The target, a DUF695 domain-containing protein from Arcobacteraceae: MVNLDEHWKLKETKNINQMLRVREYLEPMQIISNKNLVVIIHKFHVADDIMFPDASCLAFFASFEQNHLKQLENEKKLLLVAVDIFEGEMKFYIYCDDTKQCIHDCISYLKSNPLYSIDFEIYNHDDFKTYKKLLLI

The starting binder, a 118-residue nanobody: EVQLVESGGGLVQPGGSLTLSCAASGSIDSFVLLAWYRQAPGKKRELVAGILYGRFPFYMDSVKGRFTISRDNAKNSVYLQMNSLRAEDTAVYYCAALDGNDPNGIYWGQGTLVTVSS

Computed backbone of the complex, before any changes:
């Protein structure tokens, strides 16, 4: 049983309808490697008064996190450190050693539902800088 | 496979309180999201509050500080405590459960009406 949720915190932010979860603790062995950041971005259509994904979108990406990302992390292929839902974007902040392999592994699952567009941002040698900024929020 | 039944709706005056209940026909332990949605007449169904991964309650800003979501795993139930009710809270409230083992596994209740009116 993987107990990753015990190290997570839902951040209180001043932004309207932002849901930001950040991992509070990383094992020292995880920090020695995994120096590159891949941000997976899904842009969702926001209704007039609602700046949040619909239930089907949430279900798909929750399954991605619960079933796929968690398995890849258990295999030590990547490290999910934050999930942010804000202003029409759902972002997964993932640290890894091999950005091309990380993207390939994530795409293999995400392309199973072409309804949801997926973009990637790559920050080689981020060295947990972005993660540290998210922790301070 | 799982049936959700809401109850506790009714007519209440502004500033009043109600507790909504959602009883599941089976275990709710494995759902990645347990949530309350609402739909006012002529509007789209919107998320109100949820419990993510069984641990992280969260609220839309329109209800934050007034509503509290909770769960009772022994009774397979989810609750929404609604305080300081306003006319804009008038809606049919739906319980939803998202199965983390099935990316299309969304279960909805039939809804319970909440009317906030003087």
């Amino acid at each position: 049983m993987v107990n990753l949720d015990e190290h997570w915190k839902l951040k209180e932010t001043k932004n309207i309808n932002q849901m930001l979860r950040v991992r509070e603790y990383l094992e020292p062995m995880q920090i020695i490697s995994n120096k590159n950041l891949v941000v997976i971005i899904h842009k969702f259509h926001v209704a007039d008064d609602i700046m949040f994904p619909d239930a089907s979108c949430l279900a798909f990406f929750a399954s991605f996190e619960q079933n796929h990302l968690k398995q890849l992390e258990n295999e030590k292929k990547l490290l999910l450190v934050a999930v942010d839902i804000f202003e029409g974007e759902m972002k997964f902040y993932i640290y890894c050693d091999d950005t091309k392999q990380c993207i390939h592994d994530c795409i293999s699952y995400l392309k199973s539902n072409p309804l949801y567009s997926i973009d990637f941002e790559i920050y080689n040698h981020d060295d947990f800088k972005t993660y540290k900024k998210l922790l301070l929020i | 496979e799982v049936q959700l039944v809401e109850s506790g709706g009714g007519l209440v005056q502004p500033g009043g309180s109600l507790t909504l209940s959602c009883a599941a026909s089976g275990s709710i332990d494995s759902f990645v999201l347990l949530a309350w949605y609402r739909q006012a007449p002529g509007k789209k169904r919107e998320l109100v509050a949820g419990i993510l991964y069984g641990r992280f309650p969260f609220y839309m800003d329109s209800v934050k500080g007034r509503f509290t979501i909770s769960r009772d795993n022994a009774k397979n139930s989810v609750y929404l405590q609604m305080n300081s009710l306003r006319a804009e809270d008038t809606a049919v409230y739906y319980c939803a459960a998202l199965d983390g083992n099935d990316p299309n596994g969304i279960y909805w209740g039939q809804g319970t009406l909440v009317t906030v009116s003087s």

The site combined a helical face, including target Ala55, Leu58, Ala59 and Ala62, with target Met19 and Arg21 on a strand and Ile50 and Phe52 in a loop. The binder's CDR3 loop lay against the helical face, while CDR2 reached the strand. Residues are numbered sequentially, without an antibody scheme.

All structures and binding changes came from a model's assessment of each variant, with nothing measured. Each round mutated the working design, the best binder so far, and only predicted improvements were carried forward.

## Round 1

Following Tyr53Phe + Pro57Leu, the binder was predicted to bind much more strongly. Without its hydroxyl, binder residue 53 lost a hydrogen bond to target Glu65 and exchanged target Asp5 for the nonpolar Ala62. Binder residue 57 only grazed target Leu10 before and after. Neither mutation could be credited alone, and both entered the working design.

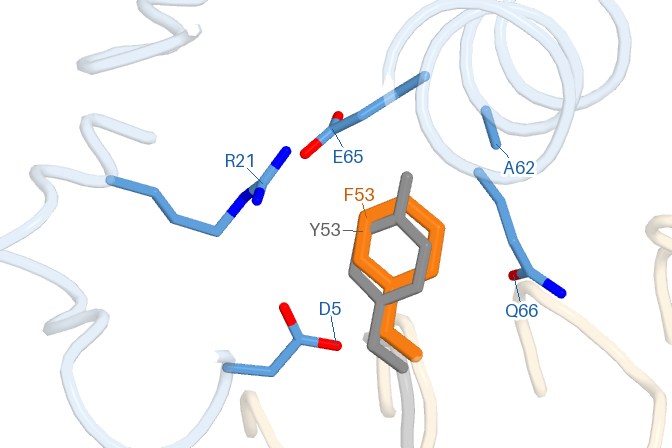
Tyr53Phe, with the old side chain gray, the new one orange, and target Asp5, Arg21, Ala62, Glu65 and Gln66 blue. Dashes in these pictures mark polar contacts in a single prediction; the text goes by what most predictions agree on, which may be fewer bonds.

## Round 2

Predicted affinity for Leu52Phe + Phe58His was severely compromised. Binder residue 52 moved from target Arg21 to target Met19, Phe52 and Leu58, but the more polar His58 lost target Met19. Binder Met60 and Asp61 also gave up interactions with target Asn17. These losses may have outweighed the new packing.

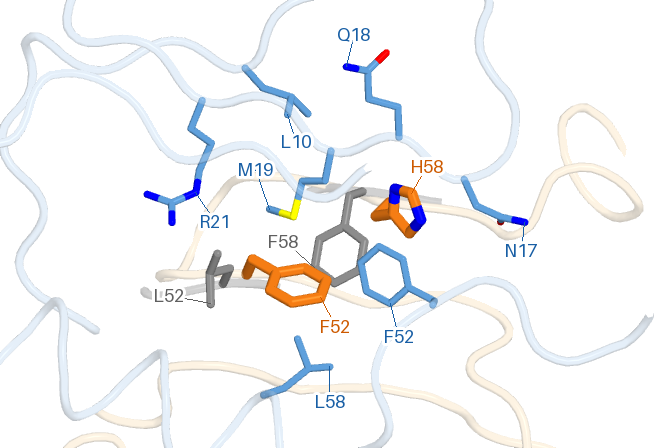
Leu52Phe + Phe58His, with target Asn17, Met19, Arg21, Phe52 and Leu58.

## Round 3

Engineered into the working design, Leu52Phe + Leu98Val + Asn101Ser greatly tightened predicted binding. In a shifted pose, binder residue 52 left target Arg21 for target Met19, Phe52 and Ile85, a hydrophobic cluster suited to a phenyl ring. Binder Val98 added target Ala55, and the Ser101 backbone hydrogen-bonded to target Asn67. Binder Val32, Leu33 and Leu47 gained nonpolar contacts, although Phe53 left target Ala62, Glu65 and Gln66. Broader hydrophobic packing plausibly explained the gain, and all three mutations were kept.

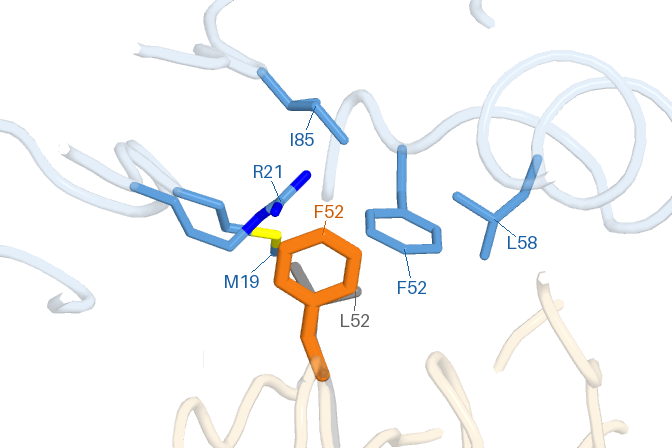
Leu52Phe beside target Met19, Arg21, Phe52, Leu58 and Ile85, with the old binder laid onto the new pose.

## Round 4

According to the model, Phe53Tyr + Phe56His + Phe58Ile left the interface about as strong as before. Binder Tyr53 gained a hydrogen bond to target Arg21. Binder His56 lost packing against target Leu10, Asn17 and Gln18 but bonded to the backbone of target Ile16, so gains and losses may have cancelled. Binder Ile58 retained target Met19, Ile50 and Phe52 without a ring. The variant was not adopted.

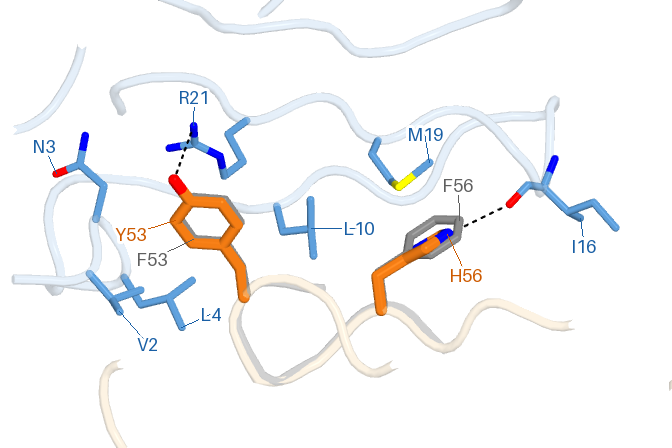
Phe53Tyr + Phe56His, with target Leu10, Ile16, Met19 and Arg21.

## Round 5

With Val32Tyr + Leu33Lys + Phe52Leu, predicted binding became much weaker, and the binder could not be placed reliably. The original side chains had covered target Met19, Phe52, Leu58, Ala62 and Ile85. Added bulk, a charge against nonpolar surface or the missing ring could each have been responsible.

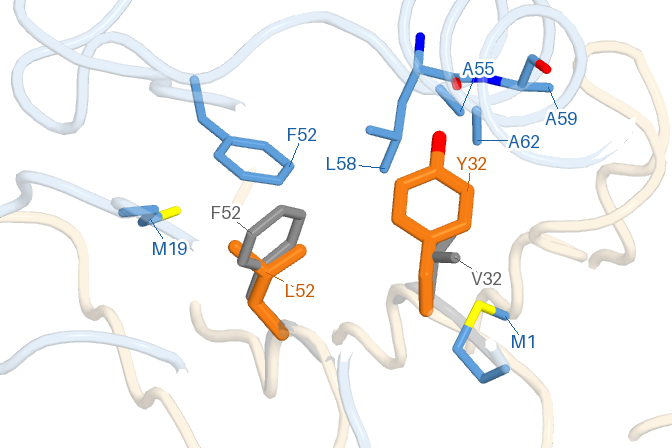
Val32Tyr + Phe52Leu laid onto the earlier pose, near target Met19, Phe52, Leu58 and Ala62.

## Round 6

For Phe53Tyr + Phe58His, computed affinity fell. Binder Tyr53 again hydrogen-bonded to target Arg21, but His58 kept only target Phe52, releasing Met19 and Ile50. Binder Leu33 and Leu47 also lost target Phe52, suggesting that the hydrophobic patch was less well covered.

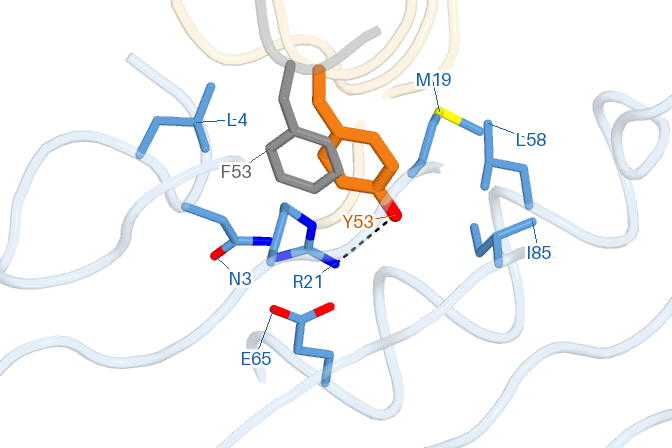
Phe53Tyr, with target Leu4, Met19, Arg21 and Leu58.

## Round 7

Introducing Phe52Thr + Phe58Asp sharply loosened predicted binding, leaving no trustworthy pose. Both binder rings had rested against target Met19 and Phe52. A small polar residue and a carboxylate probably made poor substitutes, since burying such groups without partners is costly.

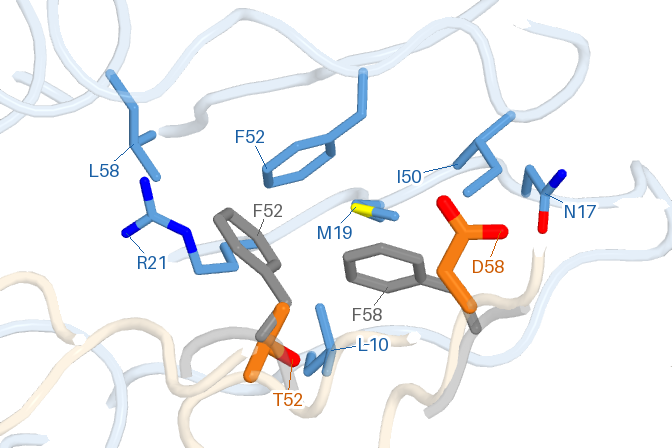
Phe52Thr + Phe58Asp laid onto the earlier pose, near target Met19, Ile50 and Phe52.

## Round 8

The model indicated that Phe52Leu + Phe53Tyr greatly weakened the interface. Binder Leu52 kept target Met19 and Phe52 but exchanged target Ile85 for Leu58, which binder Val98 no longer touched. Binder Tyr53 lay against target Arg21 without a hydrogen bond. Because Tyr53 had been tolerated in round 4, losing the ring at position 52 seemed the likelier cause.

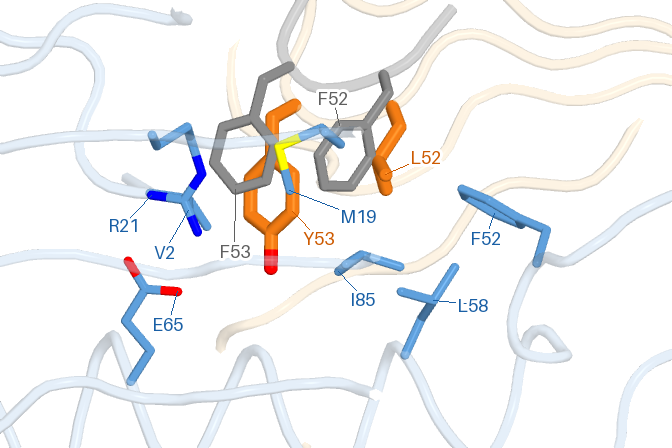
Phe52Leu + Phe53Tyr, with target Met19, Arg21, Phe52, Leu58 and Ile85.

## Round 9

Following Phe58Leu + Gly100Asn, the binder was expected to bind far more weakly. The pose shifted, taking binder residue 58 from its hydrophobic patch to target Tyr25. Binder residue 100 abandoned its backbone hydrogen bond with target Ser63 for target Ile31 and Lys35. Glycine may have allowed a close approach to the helix that asparagine could not.

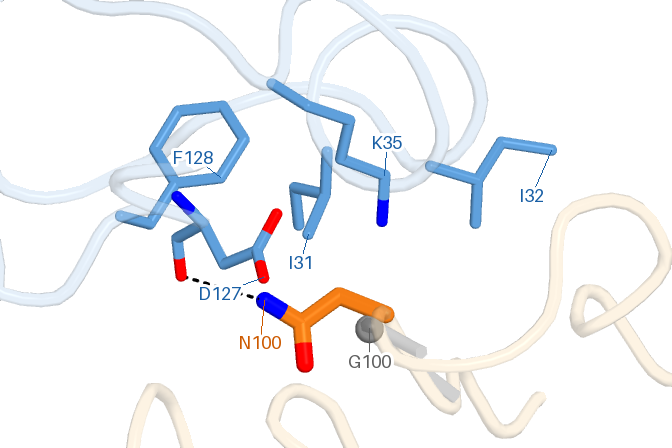
Gly100Asn beside target Ile31, Ile32 and Lys35, with the old binder laid onto the new pose.

## Round 10

Modelled affinity for Phe56His + Tyr59Ile was reduced. Binder Phe56 had spanned target Leu10, Asn17, Gln18 and Met19, whereas the smaller histidine reached only Met19. Binder residue 59 lost a marginal touch on target Ile50, and binder Leu33 and Leu47 left target Phe52. New CDR3 backbone hydrogen bonds apparently did not compensate.

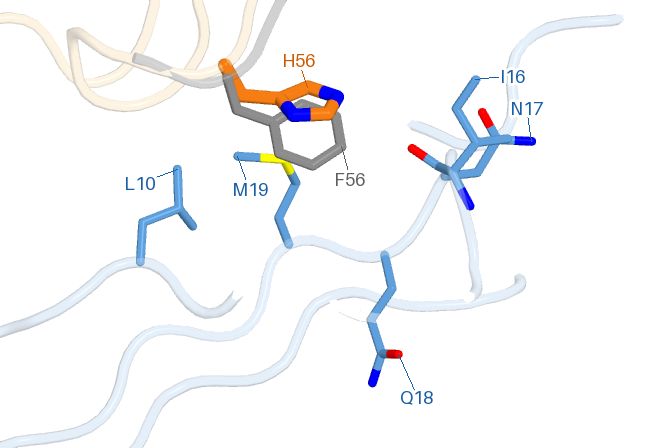
Phe56His, with target Leu10, Ile16, Asn17, Gln18 and Met19.

## Round 11

Built into the working design, Phe53Trp + Phe58His roughly preserved predicted binding. Binder His58 touched target Met51 and Phe52 but lost Met19 and Ile50. The large Trp53 ring left target Leu4 and reached target Met19, Leu58 and Ile85, perhaps making up for the lost packing. The working design stayed unchanged.

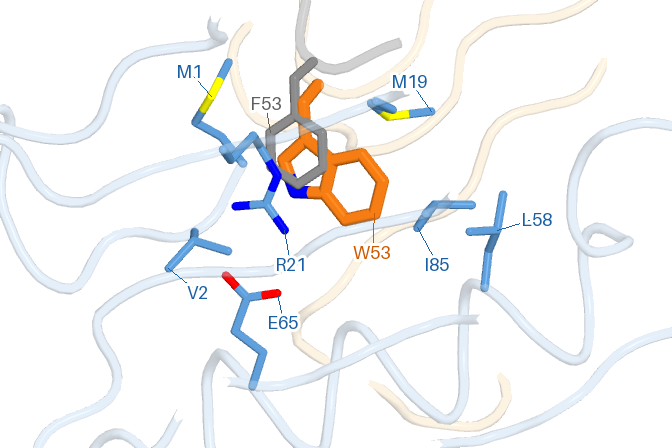
Phe53Trp, with target Met19, Arg21, Leu58 and Ile85.

## Round 12

In the model, Tyr59Trp + Gly100Gln weakened the interface severely, and no dependable pose emerged. Binder Tyr59 had only brushed target Ile50, while Gly100 had bonded backbone to backbone with target Ser63. The result fitted a preference for glycine, although the bulky tryptophan could also have interfered.

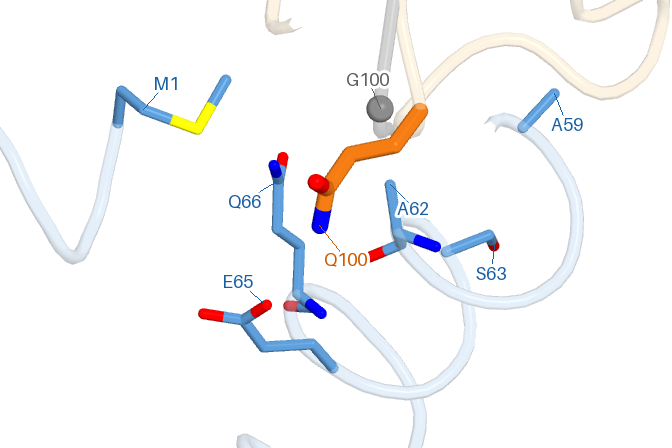
Gly100Gln laid onto the earlier pose, near target Ala59, Ala62, Ser63 and Gln66.

## Round 13

After Arg55Glu + Phe58His, predicted binding was weaker. Binder residue 55, previously peripheral, settled against target Leu10. As in round 6, binder His58 kept only target Phe52, from which binder Leu33 and Leu47 withdrew. The repetition pointed toward histidine, though the charge reversal may have contributed.

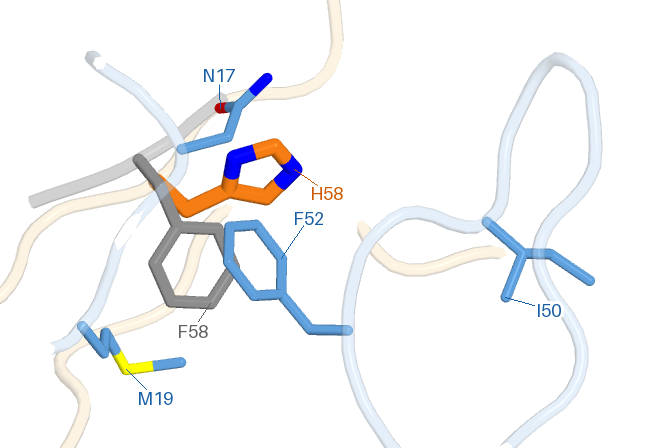
Phe58His, with target Asn17, Met19, Ile50 and Phe52.

## Round 14

Predicted affinity for Phe53Tyr + Ile106Val improved. Binder Tyr53 kept its packing against target Leu4 and Arg21 and added a hydrogen bond to Arg21. The shorter binder Val106 retained target Ala55 but lost Ser56 and Ala59. The hydrogen bond may have paid off because the neighbouring phenylalanines remained in place, although valine's share was not separated. Both mutations joined the working design.

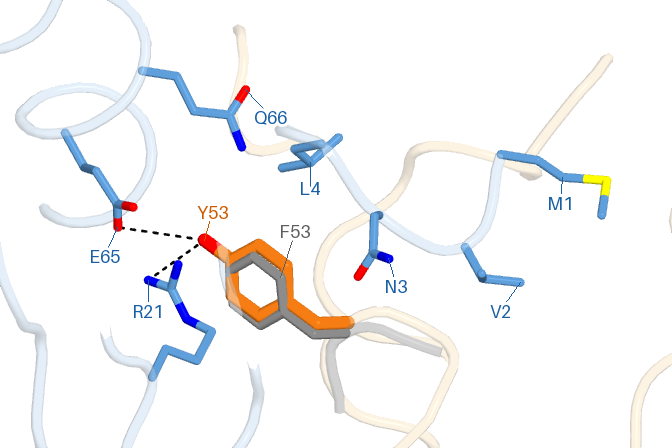
Phe53Tyr, with target Leu4, Arg21, Glu65 and Gln66.

## Round 15

Adding Val32Asp + Gly54Ala greatly loosened modelled binding. Binder residue 32 left target Leu58 and Ala62 for target Met1 and the Val2 backbone. Binder Ala54 also met target Met1, where glycine had lacked a steady partner, and binder Ser101 lost a hydrogen bond to target Gln66. Aspartate probably suited the nonpolar helical face poorly.

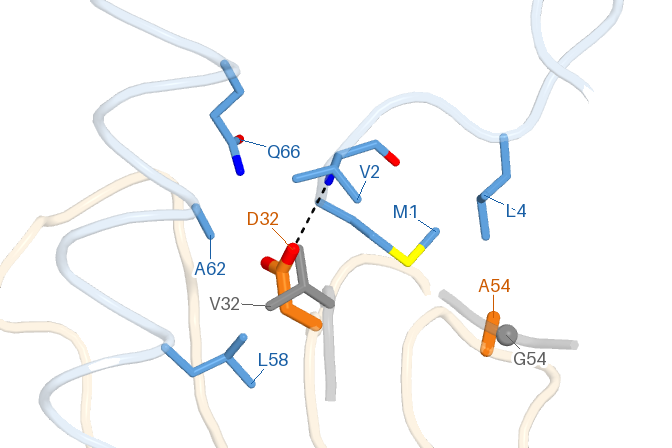
Val32Asp + Gly54Ala, with target Met1, Val2, Leu58 and Ala62.

## Round 16

The model found that Ser30Ala + Tyr59Pro weakened the interface. Only glancing contacts with target Leu4 and Ile50 disappeared at the mutated positions, which explained little. Proline may have distorted the backbone, since binder Val32, Leu33 and Leu47 lost hydrophobic contacts while Arg55 moved onto target Leu10, Gln18 and Met19.

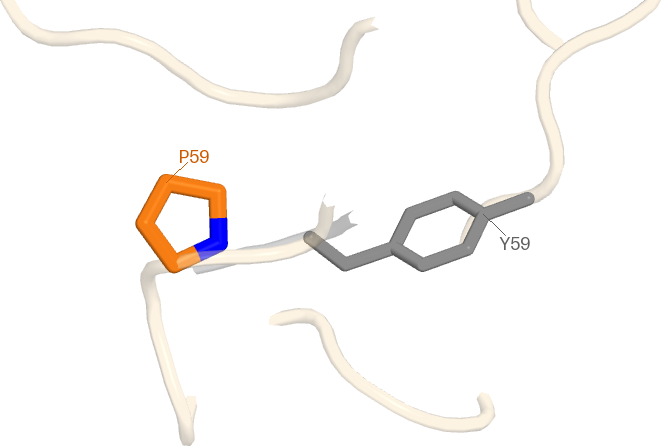
Tyr59Pro, with the old binder laid onto the new pose and no target residue close enough to draw.

## Round 17

Following Phe52Trp + Asp102Ser, the binder was predicted to bind more weakly. Binder Trp52 kept target Met19, Phe52 and Ile85 and added Leu58, while binder residue 102 remained peripheral. Binder Ser101 lost its hydrogen bond to target Gln66 as Pro103 gained a backbone contact with target Phe60. These changes did not clearly explain the decline.

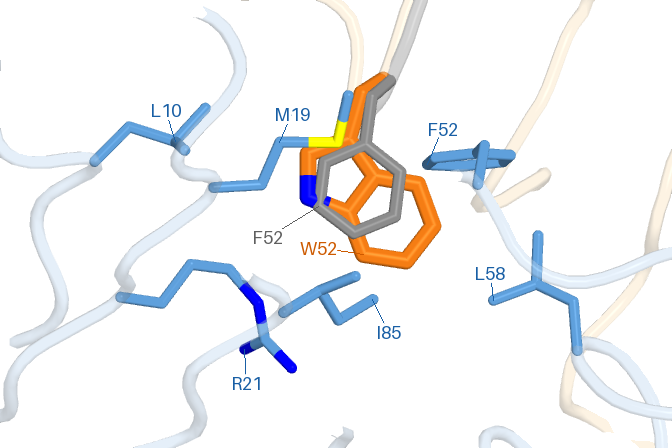
Phe52Trp, with target Met19, Phe52, Leu58 and Ile85.

## The resulting design

The best design came from round 14 and was predicted to bind far more strongly than the starting nanobody. It carried Leu52Phe + Pro57Leu + Leu98Val + Asn101Ser + Ile106Val, with position 53 restored to tyrosine.

Its sequence: EVQLVESGGGLVQPGGSLTLSCAASGSIDSFVLLAWYRQAPGKKRELVAGIFYGRFLFYMDSVKGRFTISRDNAKNSVYLQMNSLRAEDTAVYYCAAVDGSDPNGVYWGQGTLVTVSS

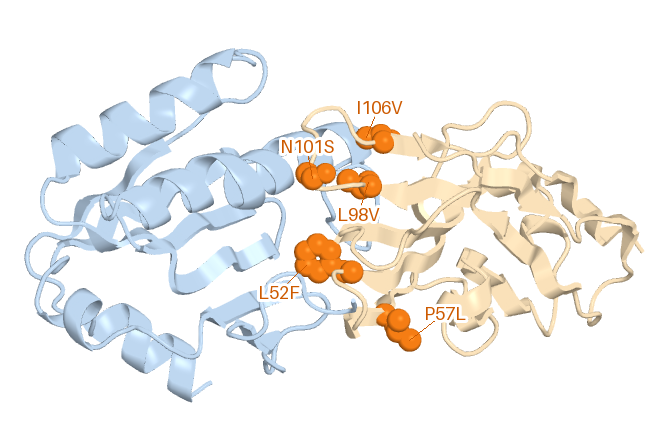
The whole final complex, with the target pale blue, the binder pale orange and side chains that differ from the start as orange spheres.

The predictions favored hydrophobic coverage of target Met19, Ile50, Phe52 and Ile85, supplied by binder Phe52 and Phe58 with support from Leu33 and Leu47. Isoleucine at binder position 58 was tolerated in one combination. Beside this core, they favored binder Phe56 against target Leu10 and Met19, and an aromatic residue at position 53, where tyrosine could hydrogen-bond to target Arg21. Along the helical face, the favored design used compact nonpolar side chains at binder positions 32, 98, 103 and 106, with backbone hydrogen bonds from Gly100 and Ser101 to target Ser63, Gln66 and Asn67.

Because mutations came in groups, the cautions remain inferences. The predictions disfavored charge at binder positions 32, 33 and 58, replacement of binder Phe52, Tyr59 or Gly100, and histidine at 56 or 58 unless other contacts compensated. Above all, they favored keeping the target's nonpolar patch covered and placing hydrogen bonds around its edge.